Designing a minibinder for a Peptostreptococcus endonuclease

How does a small protein get a grip on the exposed edge of a beta sheet? Backbone amides and carbonyls there offer hydrogen bonds, but water already supplies partners for them, so a binder has to match their geometry while fitting its side chains among the target's. That is the problem posed by our site, on an endonuclease from Peptostreptococcus. All the structures and binding effects here are predicted by computation, and none is measured.

The target sequence: MYFTYLLRCKDDSLYCGYTNDIVHRMELHKAGKGAKYVRAKGFHKLEFYIVSNTKSDAMKFEVYIKKLSKLEKEKLVRGECNSLDRLGIYYQLVLSTRI

The starting binder, 85 residues long: GLTRKEILIALLQKALKEEWKRMGKKKKVDVDIVAPNDPNDNIVTIRFDEDYMSKKEVKKLEKVLKEVAKEIGGFELRFERFPLQ

In silico complex, binder last:
């Protein structure tokens, strides 16, 4: 299974990536061993991810999400995923809600 | 506008936050809401982190979430306990 995600950085920015192991990837980001952008901005929270059946699908989602504006990415974080649904690719949404 | 599933998710998030606060809980906890994008799949799963939440707390949350889903209609809630890593 493959994962496309949005994580929140300490400066309130959103970073998009993909991985085959969401738990391990978040451990790397938390330890300051992940992507350069996240190391520079600081990891804060995993906000949103989707689960795809194939690597190709996860990469397509990553390409698409990276092109979105901040406001459009914030819609995904709120669970407003109509734009992703239009791609016609199966996914399972996972929203991490801090209560 | 929002789809019915999107409305449900927003109301579930609101209900979780309000009920946790009403129970006097100050510790921040992450709860996962899981939904496939298939319009023919009406199952929405809530995953509770058993390392941070008691059975009593989870039962209270489940009750409130079931009422939200009942009010909207057309959805089946499933509840799972899952460690968040």
């Amino acid at each position: 299974m493959y994962f496309t995600y949005l994580l929140r950085c300490k400066d309130d920015s959103l970073y998009c990536g993909y991985t085959n192991d969401i738990v391990h990837r978040m451990e790397l980001h938390k330890a300051g061993k992940g992507a350069k952008y996240v190391r520079a901005k600081g990891f804060h929270k995993l906000e949103f991810y989707i689960v795809s059946n194939t690597k190709s699908d996860a990469m397509k989602f990553e390409v698409y999400i990276k092109k979105l504006s901040k406001l459009e990415k914030e819609k995904l974080v709120r669970g407003e995923c109509n734009s992703l649904d239009r791609l016609g690719i199966y996914y399972q949404l996972v929203l991490s809600t801090r209560i | 506008g929002l789809t019915r599933k999107e409305i449900l998710i927003a109301l579930l998030q609101k209900a979780l936050k309000e009920e946790w606060k009403r129970m006097g809980k100050k510790k921040k906890v992450d709860v996962d809401i899981v939904a496939p994008n298939d319009p023919n799949d009406n199952i929405v799963t809530i995953r509770f982190d058993e390392d941070y939440m008691s059975k009593k707390e989870v039962k209270k949350l489940e009750k409130v979430l079931k009422e939200v889903a009942k009010e909207i209609g057309g959805f089946e809630l499933r509840f799972e306990r899952f460690p968040l890593q």

In the starting model, the binder's first strand pairs with the target's C-terminal strand, along target residues Leu93 to Ile99. The binder's first helix lies alongside, and the loop after its strand meets target Ile89 to Tyr91. Each trial makes one mutation in the best design so far, which we call the reference.

Trial 1. We begin with Lys28Glu, in the loop leading into the binder's pairing strand, where the lysine rests against target Arg98. The prediction is essentially unchanged, so we keep the reference. Glutamate also lies against Arg98 but forms no salt bridge, which may be why reversing the charge brings no benefit.

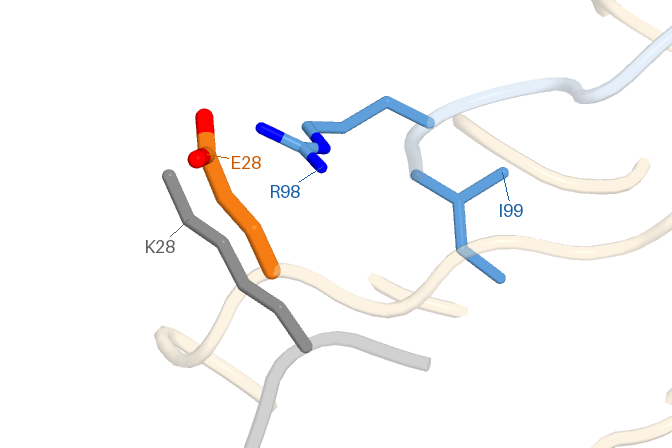
Binder mutation Lys28Glu near target Arg98 and Ile99, with the old side chain in gray, the new one in orange and target residues in blue. These views use one predicted model apiece and draw its polar contacts as dashes; only those that persist from model to model count as bonds in the text.

Trial 2. Glu6Arg changes a residue of the binder's first helix that touches target Glu80 and hydrogen-bonds to the backbone of Cys81. It comes out level in the prediction and is not kept. Arginine makes a salt bridge with target Asp85 and a hydrogen bond to Tyr91, while binder Leu2 shifts from Glu80 to Asp85. This looks like an even exchange of contacts.

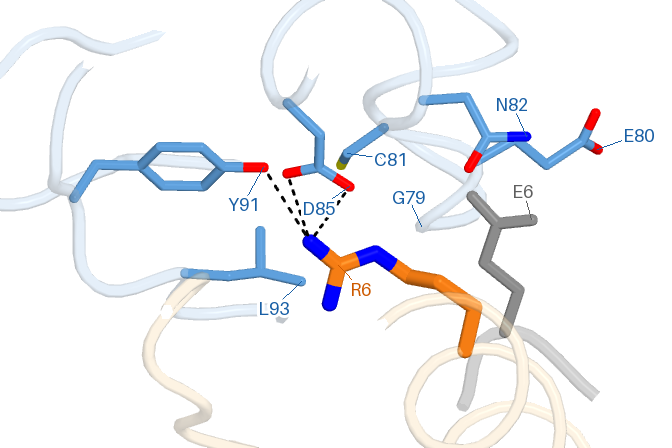
Glu6Arg among target residues including Glu80, Cys81, Asp85 and Tyr91.

Trial 3. Met53Val shortens a binder loop residue that only grazes target Ile99. It is expected neither to help nor to hurt, and methionine stays. Valine makes no lasting contact with the target, suggesting that the original touch contributes little.

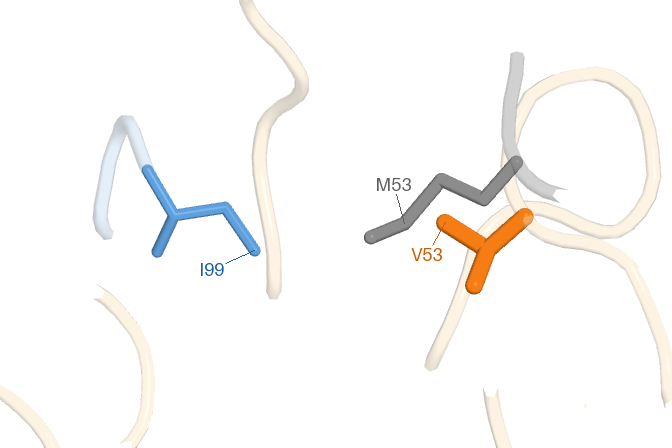
Met53Val beside target Ile99.

Trial 4. With Lys28Val we return to the binder lysine that leans on target Arg98. By the model, binding is about as likely as before, and the reference stands. Valine keeps the contact, so touching Arg98 apparently requires no charge here.

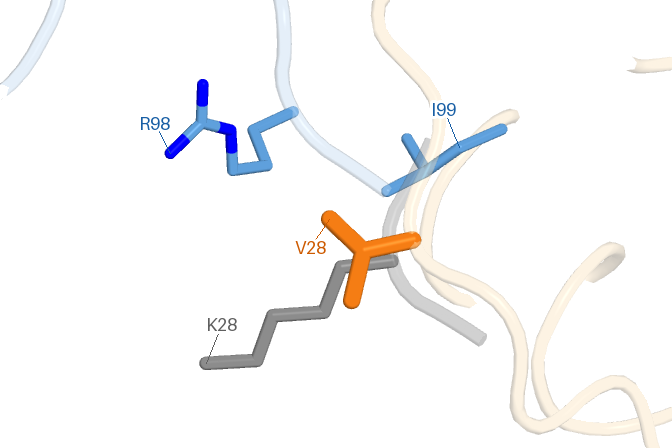
Lys28Val with target Arg98 and Ile99.

Trial 5. Asn37Ile sits just past the binder's pairing strand. The asparagine side chain hydrogen-bonds to the backbone of target Ile89 and Tyr91 and nestles against Tyr90 and Tyr91, while its own backbone pairs with Tyr91. The mutation is predicted to destabilize the complex severely and is dropped. No reliable bound arrangement emerges, but a plausible cause is that isoleucine's side chain cannot make those hydrogen bonds.

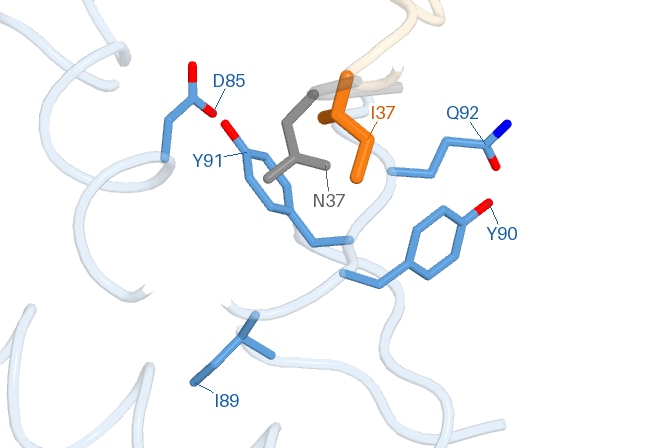
Asn37Ile near target Asp85 and Ile89 through Gln92.

Trial 6. Ile33Lys falls in the middle of the binder's strand, where isoleucine shares a backbone hydrogen bond with target Leu95. This variant comes out far behind in the prediction, so isoleucine remains. The model cannot place the binder with confidence, leaving no new contacts to inspect. Perhaps lysine brings a charge into a nonpolar environment, or unsettles the strand itself.

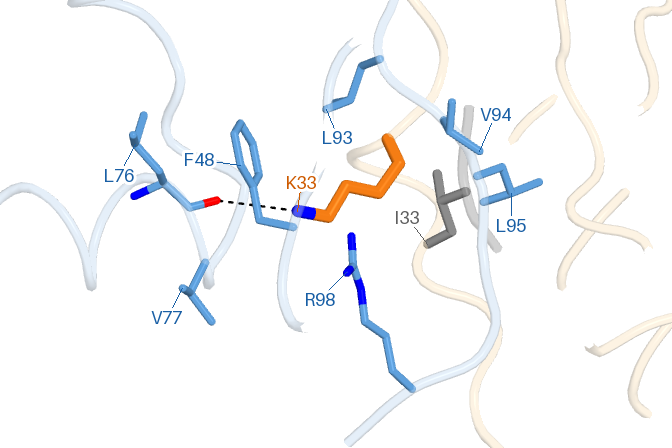
Ile33Lys with target residues including Val77, Leu93, Val94 and Leu95.

Trial 7. Thr3Ser removes a methyl group near the binder's N-terminus, where threonine just brushes target Asn82. Predicted stability hardly moves, and we retain threonine. Serine has no persistent target contact, and there is probably little here to lose.

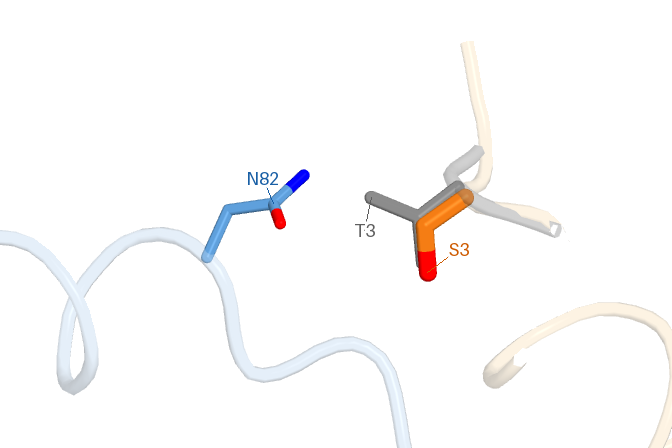
Thr3Ser next to target Asn82.

Trial 8. Asp32Asn neutralizes a binder strand residue lying against target Val94. The mutation is predicted to stabilize the complex, and it enters the reference. Asparagine touches the same valine, so the contacts do not explain the gain. One possibility is that a neutral amide is easier than a carboxylate to shield from water beside a nonpolar neighbor.

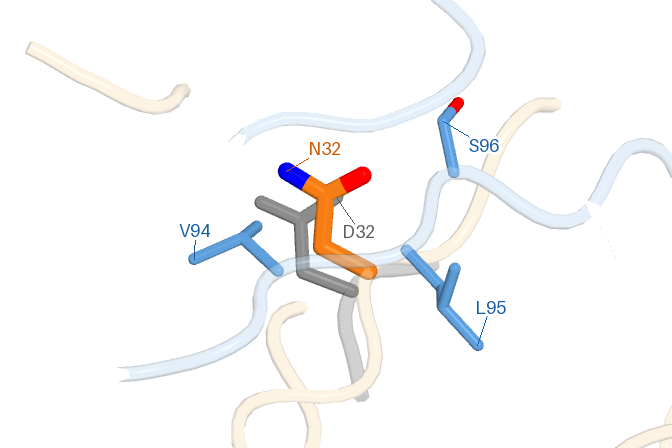
Asp32Asn alongside target Val94, Leu95 and Ser96.

Trial 9. Pro36Ser lies at the end of the binder's strand, where proline meets target Tyr90. Serine comes out ahead in the prediction and is carried forward with Asn32. It still touches Tyr90. Because proline restricts the backbone and lacks an amide hydrogen, replacing it may let the end of the strand settle more comfortably.

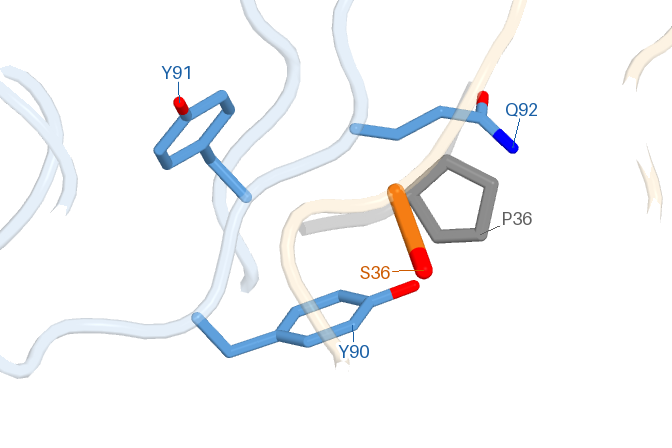
Pro36Ser with target Tyr90, Tyr91 and Gln92.

Trial 10. Asn37Glu replaces the binder amide that hydrogen-bonds to the backbone of target Ile89 and Tyr91. It is expected to hurt badly, and we keep asparagine. Glutamate preserves the backbone pairing and both tyrosine contacts, but the side-chain hydrogen bonds vanish and binder Ser36 loses touch with Tyr90. The new negative charge also sits near target Asp85, which probably adds repulsion.

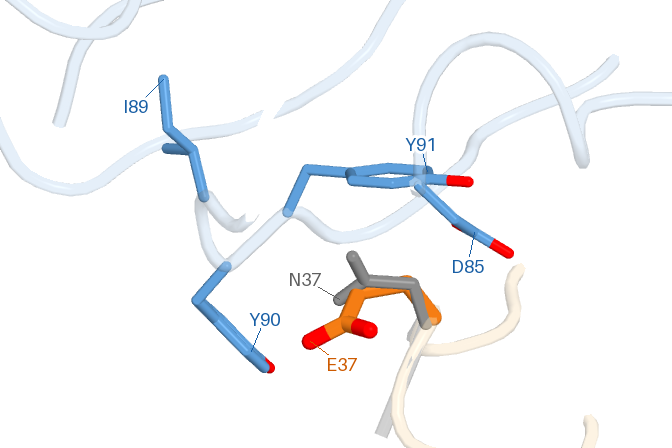
Asn37Glu beside target Asp85, Ile89, Tyr90 and Tyr91.

Trial 11. Trp20Val puts a small branched side chain in the binder's first helix, where tryptophan rests on target Ile99. By the model, this variant is much less likely to bind, and it is set aside. Valine still reaches Ile99, and binder Asp30 gains a hydrogen bond to target Ser96, but binder Gln13 and Val31 lose their packing against Thr97 and Ile99, respectively. The large ring may support the surrounding interface.

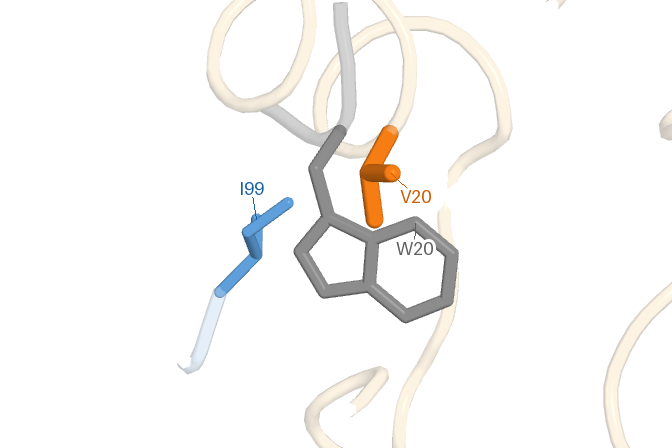
Trp20Val near target Ile99.

Trial 12. Asn37Ile comes up again, now in a binder carrying Asn32 and Ser36, with Asn37 still bonded to the backbone of target Ile89 and Tyr91. The prediction puts it far behind, leaving the reference intact. This time we can see contacts: isoleucine touches target Asp85, Tyr90 and Tyr91 and keeps the backbone pairing. Packing, it seems, cannot replace the amide's hydrogen bonds.

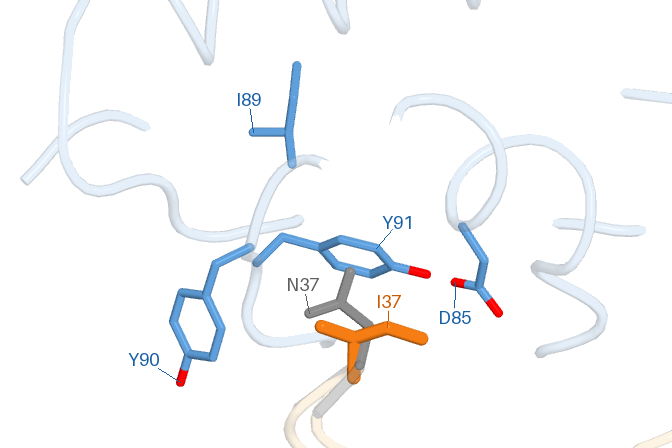
Asn37Ile with target Asp85, Ile89, Tyr90 and Tyr91.

Trial 13. Lys28Asp places a short acid where the binder's loop lysine meets target Arg98. The prediction is a near tie, so lysine stays. Aspartate touches Arg98, binder Leu16 reaches target Ile99, and binder Asp30 gains a salt bridge with target Lys45. The added contacts bring no clear advantage in predicted binding.

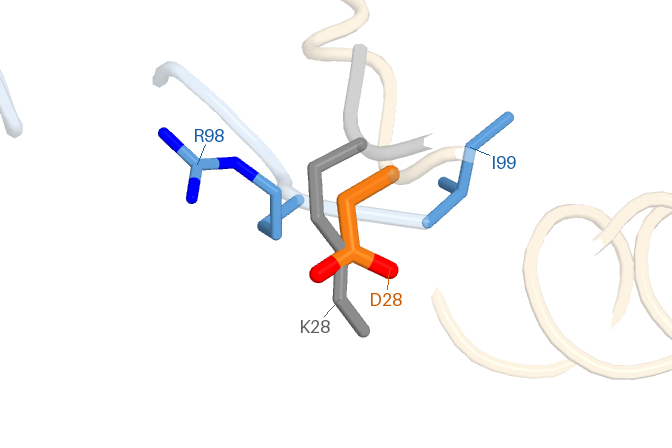
Lys28Asp next to target Arg98 and Ile99.

Trial 14. Asn37Trp brings a large aromatic ring to the binder loop, where asparagine lies against target Tyr90 and Tyr91 and bonds to the nearby backbone. Strong destabilization is predicted, and the mutation is discarded. Tryptophan retains the tyrosine contacts and backbone pairing but loses the side-chain hydrogen bonds, while binder Ser36 parts from Tyr90. Those missing bonds are the likeliest common cause across the replacements here.

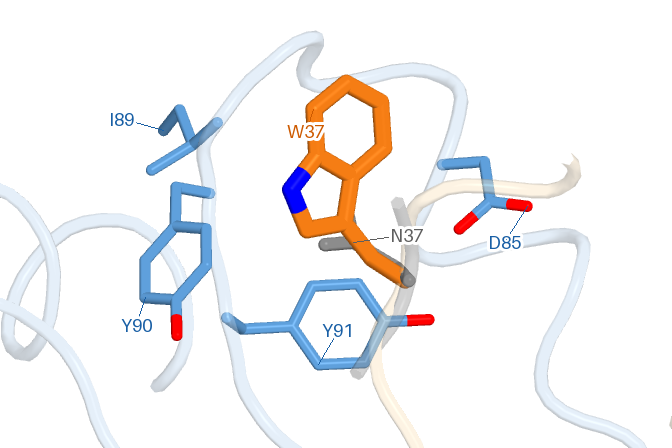
Asn37Trp among target Asp85, Ile89, Tyr90 and Tyr91.

Trial 15. Ala35Val enlarges a binder strand residue whose contact is a backbone hydrogen bond with target Leu93. The mutation is predicted to stabilize the complex greatly, and this variant becomes the reference. Valine keeps the bond and adds side-chain packing against Leu93. Binder Thr3 and Glu6 now sit against target Asn82, and binder Asp38 against target Tyr90. Valine suits beta strands, and it probably fills a nonpolar gap while seating its neighbors more closely.

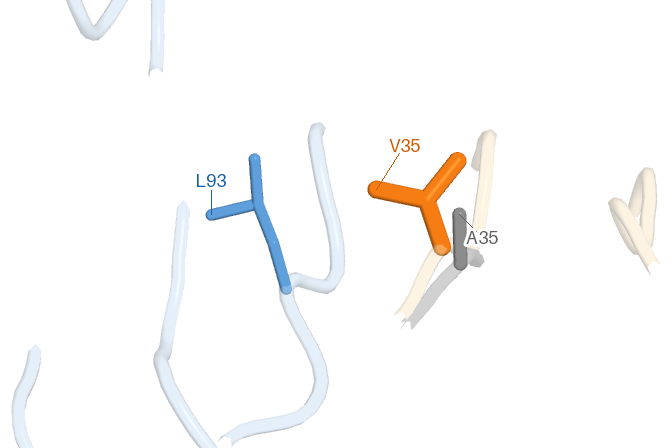
Ala35Val beside target Leu93.

Trial 16. Tyr52Lys alters a binder loop residue with no sustained target contact. No real effect on binding is expected, and tyrosine is retained. Lysine does not engage the target either, presumably explaining the indifference.

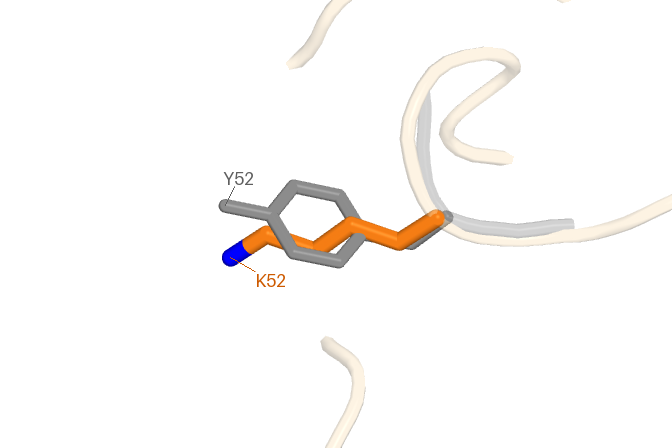
Tyr52Lys, with no target residue close enough to be drawn.

Trial 17. Asp30Gln replaces a binder strand residue that lies against target Arg98 and forms a salt bridge with it. The variant draws level with the reference in the prediction and is not adopted. Glutamine gives up Arg98 and touches target Ser96. Either the salt bridge is worth little, or the new contact compensates.

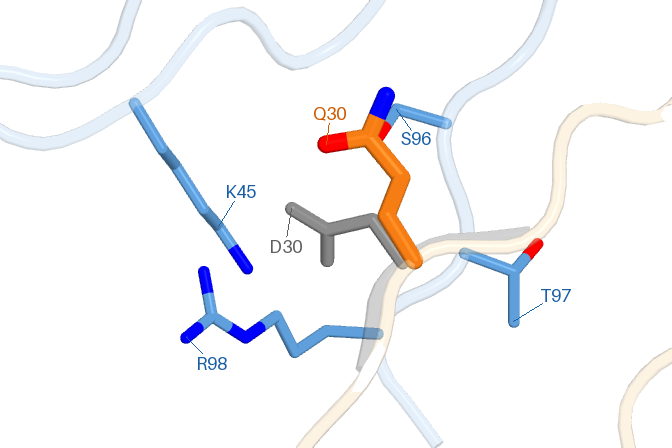
Asp30Gln with target Lys45, Ser96, Thr97 and Arg98.

Trial 18. Trp20Tyr changes the ring that the binder's first helix presents to target Ile99. The model finds binding about equally likely, so tryptophan stays. Tyrosine maintains the Ile99 contact, and binder Ile9 now touches target Leu95. Set beside the valine result, this suggests that the position needs bulk, which either aromatic ring can supply.

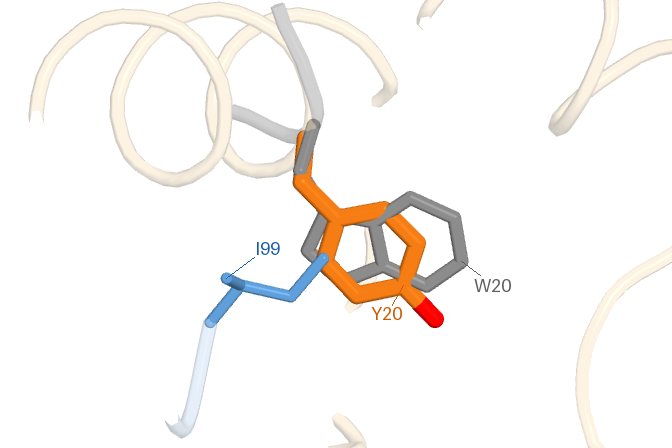
Trp20Tyr next to target Ile99.

The best design overall is the reference from trial 15, carrying Asp32Asn/Ala35Val/Pro36Ser. It comes out far ahead of the start in the prediction, and its interface is modelled with confidence.

Its sequence: GLTRKEILIALLQKALKEEWKRMGKKKKVDVNIVVSNDPNDNIVTIRFDEDYMSKKEVKKLEKVLKEVAKEIGGFELRFERFPLQ

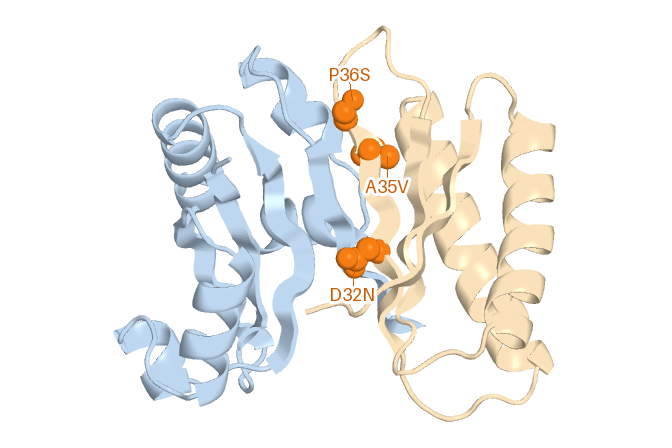
The whole final complex, with the target in pale blue, the binder in pale orange and the side chains of Asp32Asn/Ala35Val/Pro36Ser as orange spheres.

So what does this target want from a binder? The predictions favor a strand that pairs through the backbones of binder residues 29, 31, 33 and 35 with target Ile99, Thr97, Leu95 and Leu93. Along that binder strand they prefer neutral asparagine to aspartate at 32, serine to proline at 36 and, most strongly, nonpolar valine to alanine at 35, against target Leu93. Near one end they favor asparagine at binder position 37, bonding to the target's backbone. Near the other they favor a large aromatic residue at binder position 20, over target Ile99.

Binder positions 3, 6, 28, 30, 52 and 53 tolerate the substitutions tried, and gaining or losing a salt bridge makes little predicted difference in these variants. What the predictions advise against in the binder is lysine in place of the nonpolar Ile33, a side chain as small as valine at 20, and trading the amide of Asn37 for an aliphatic, acidic or aromatic group.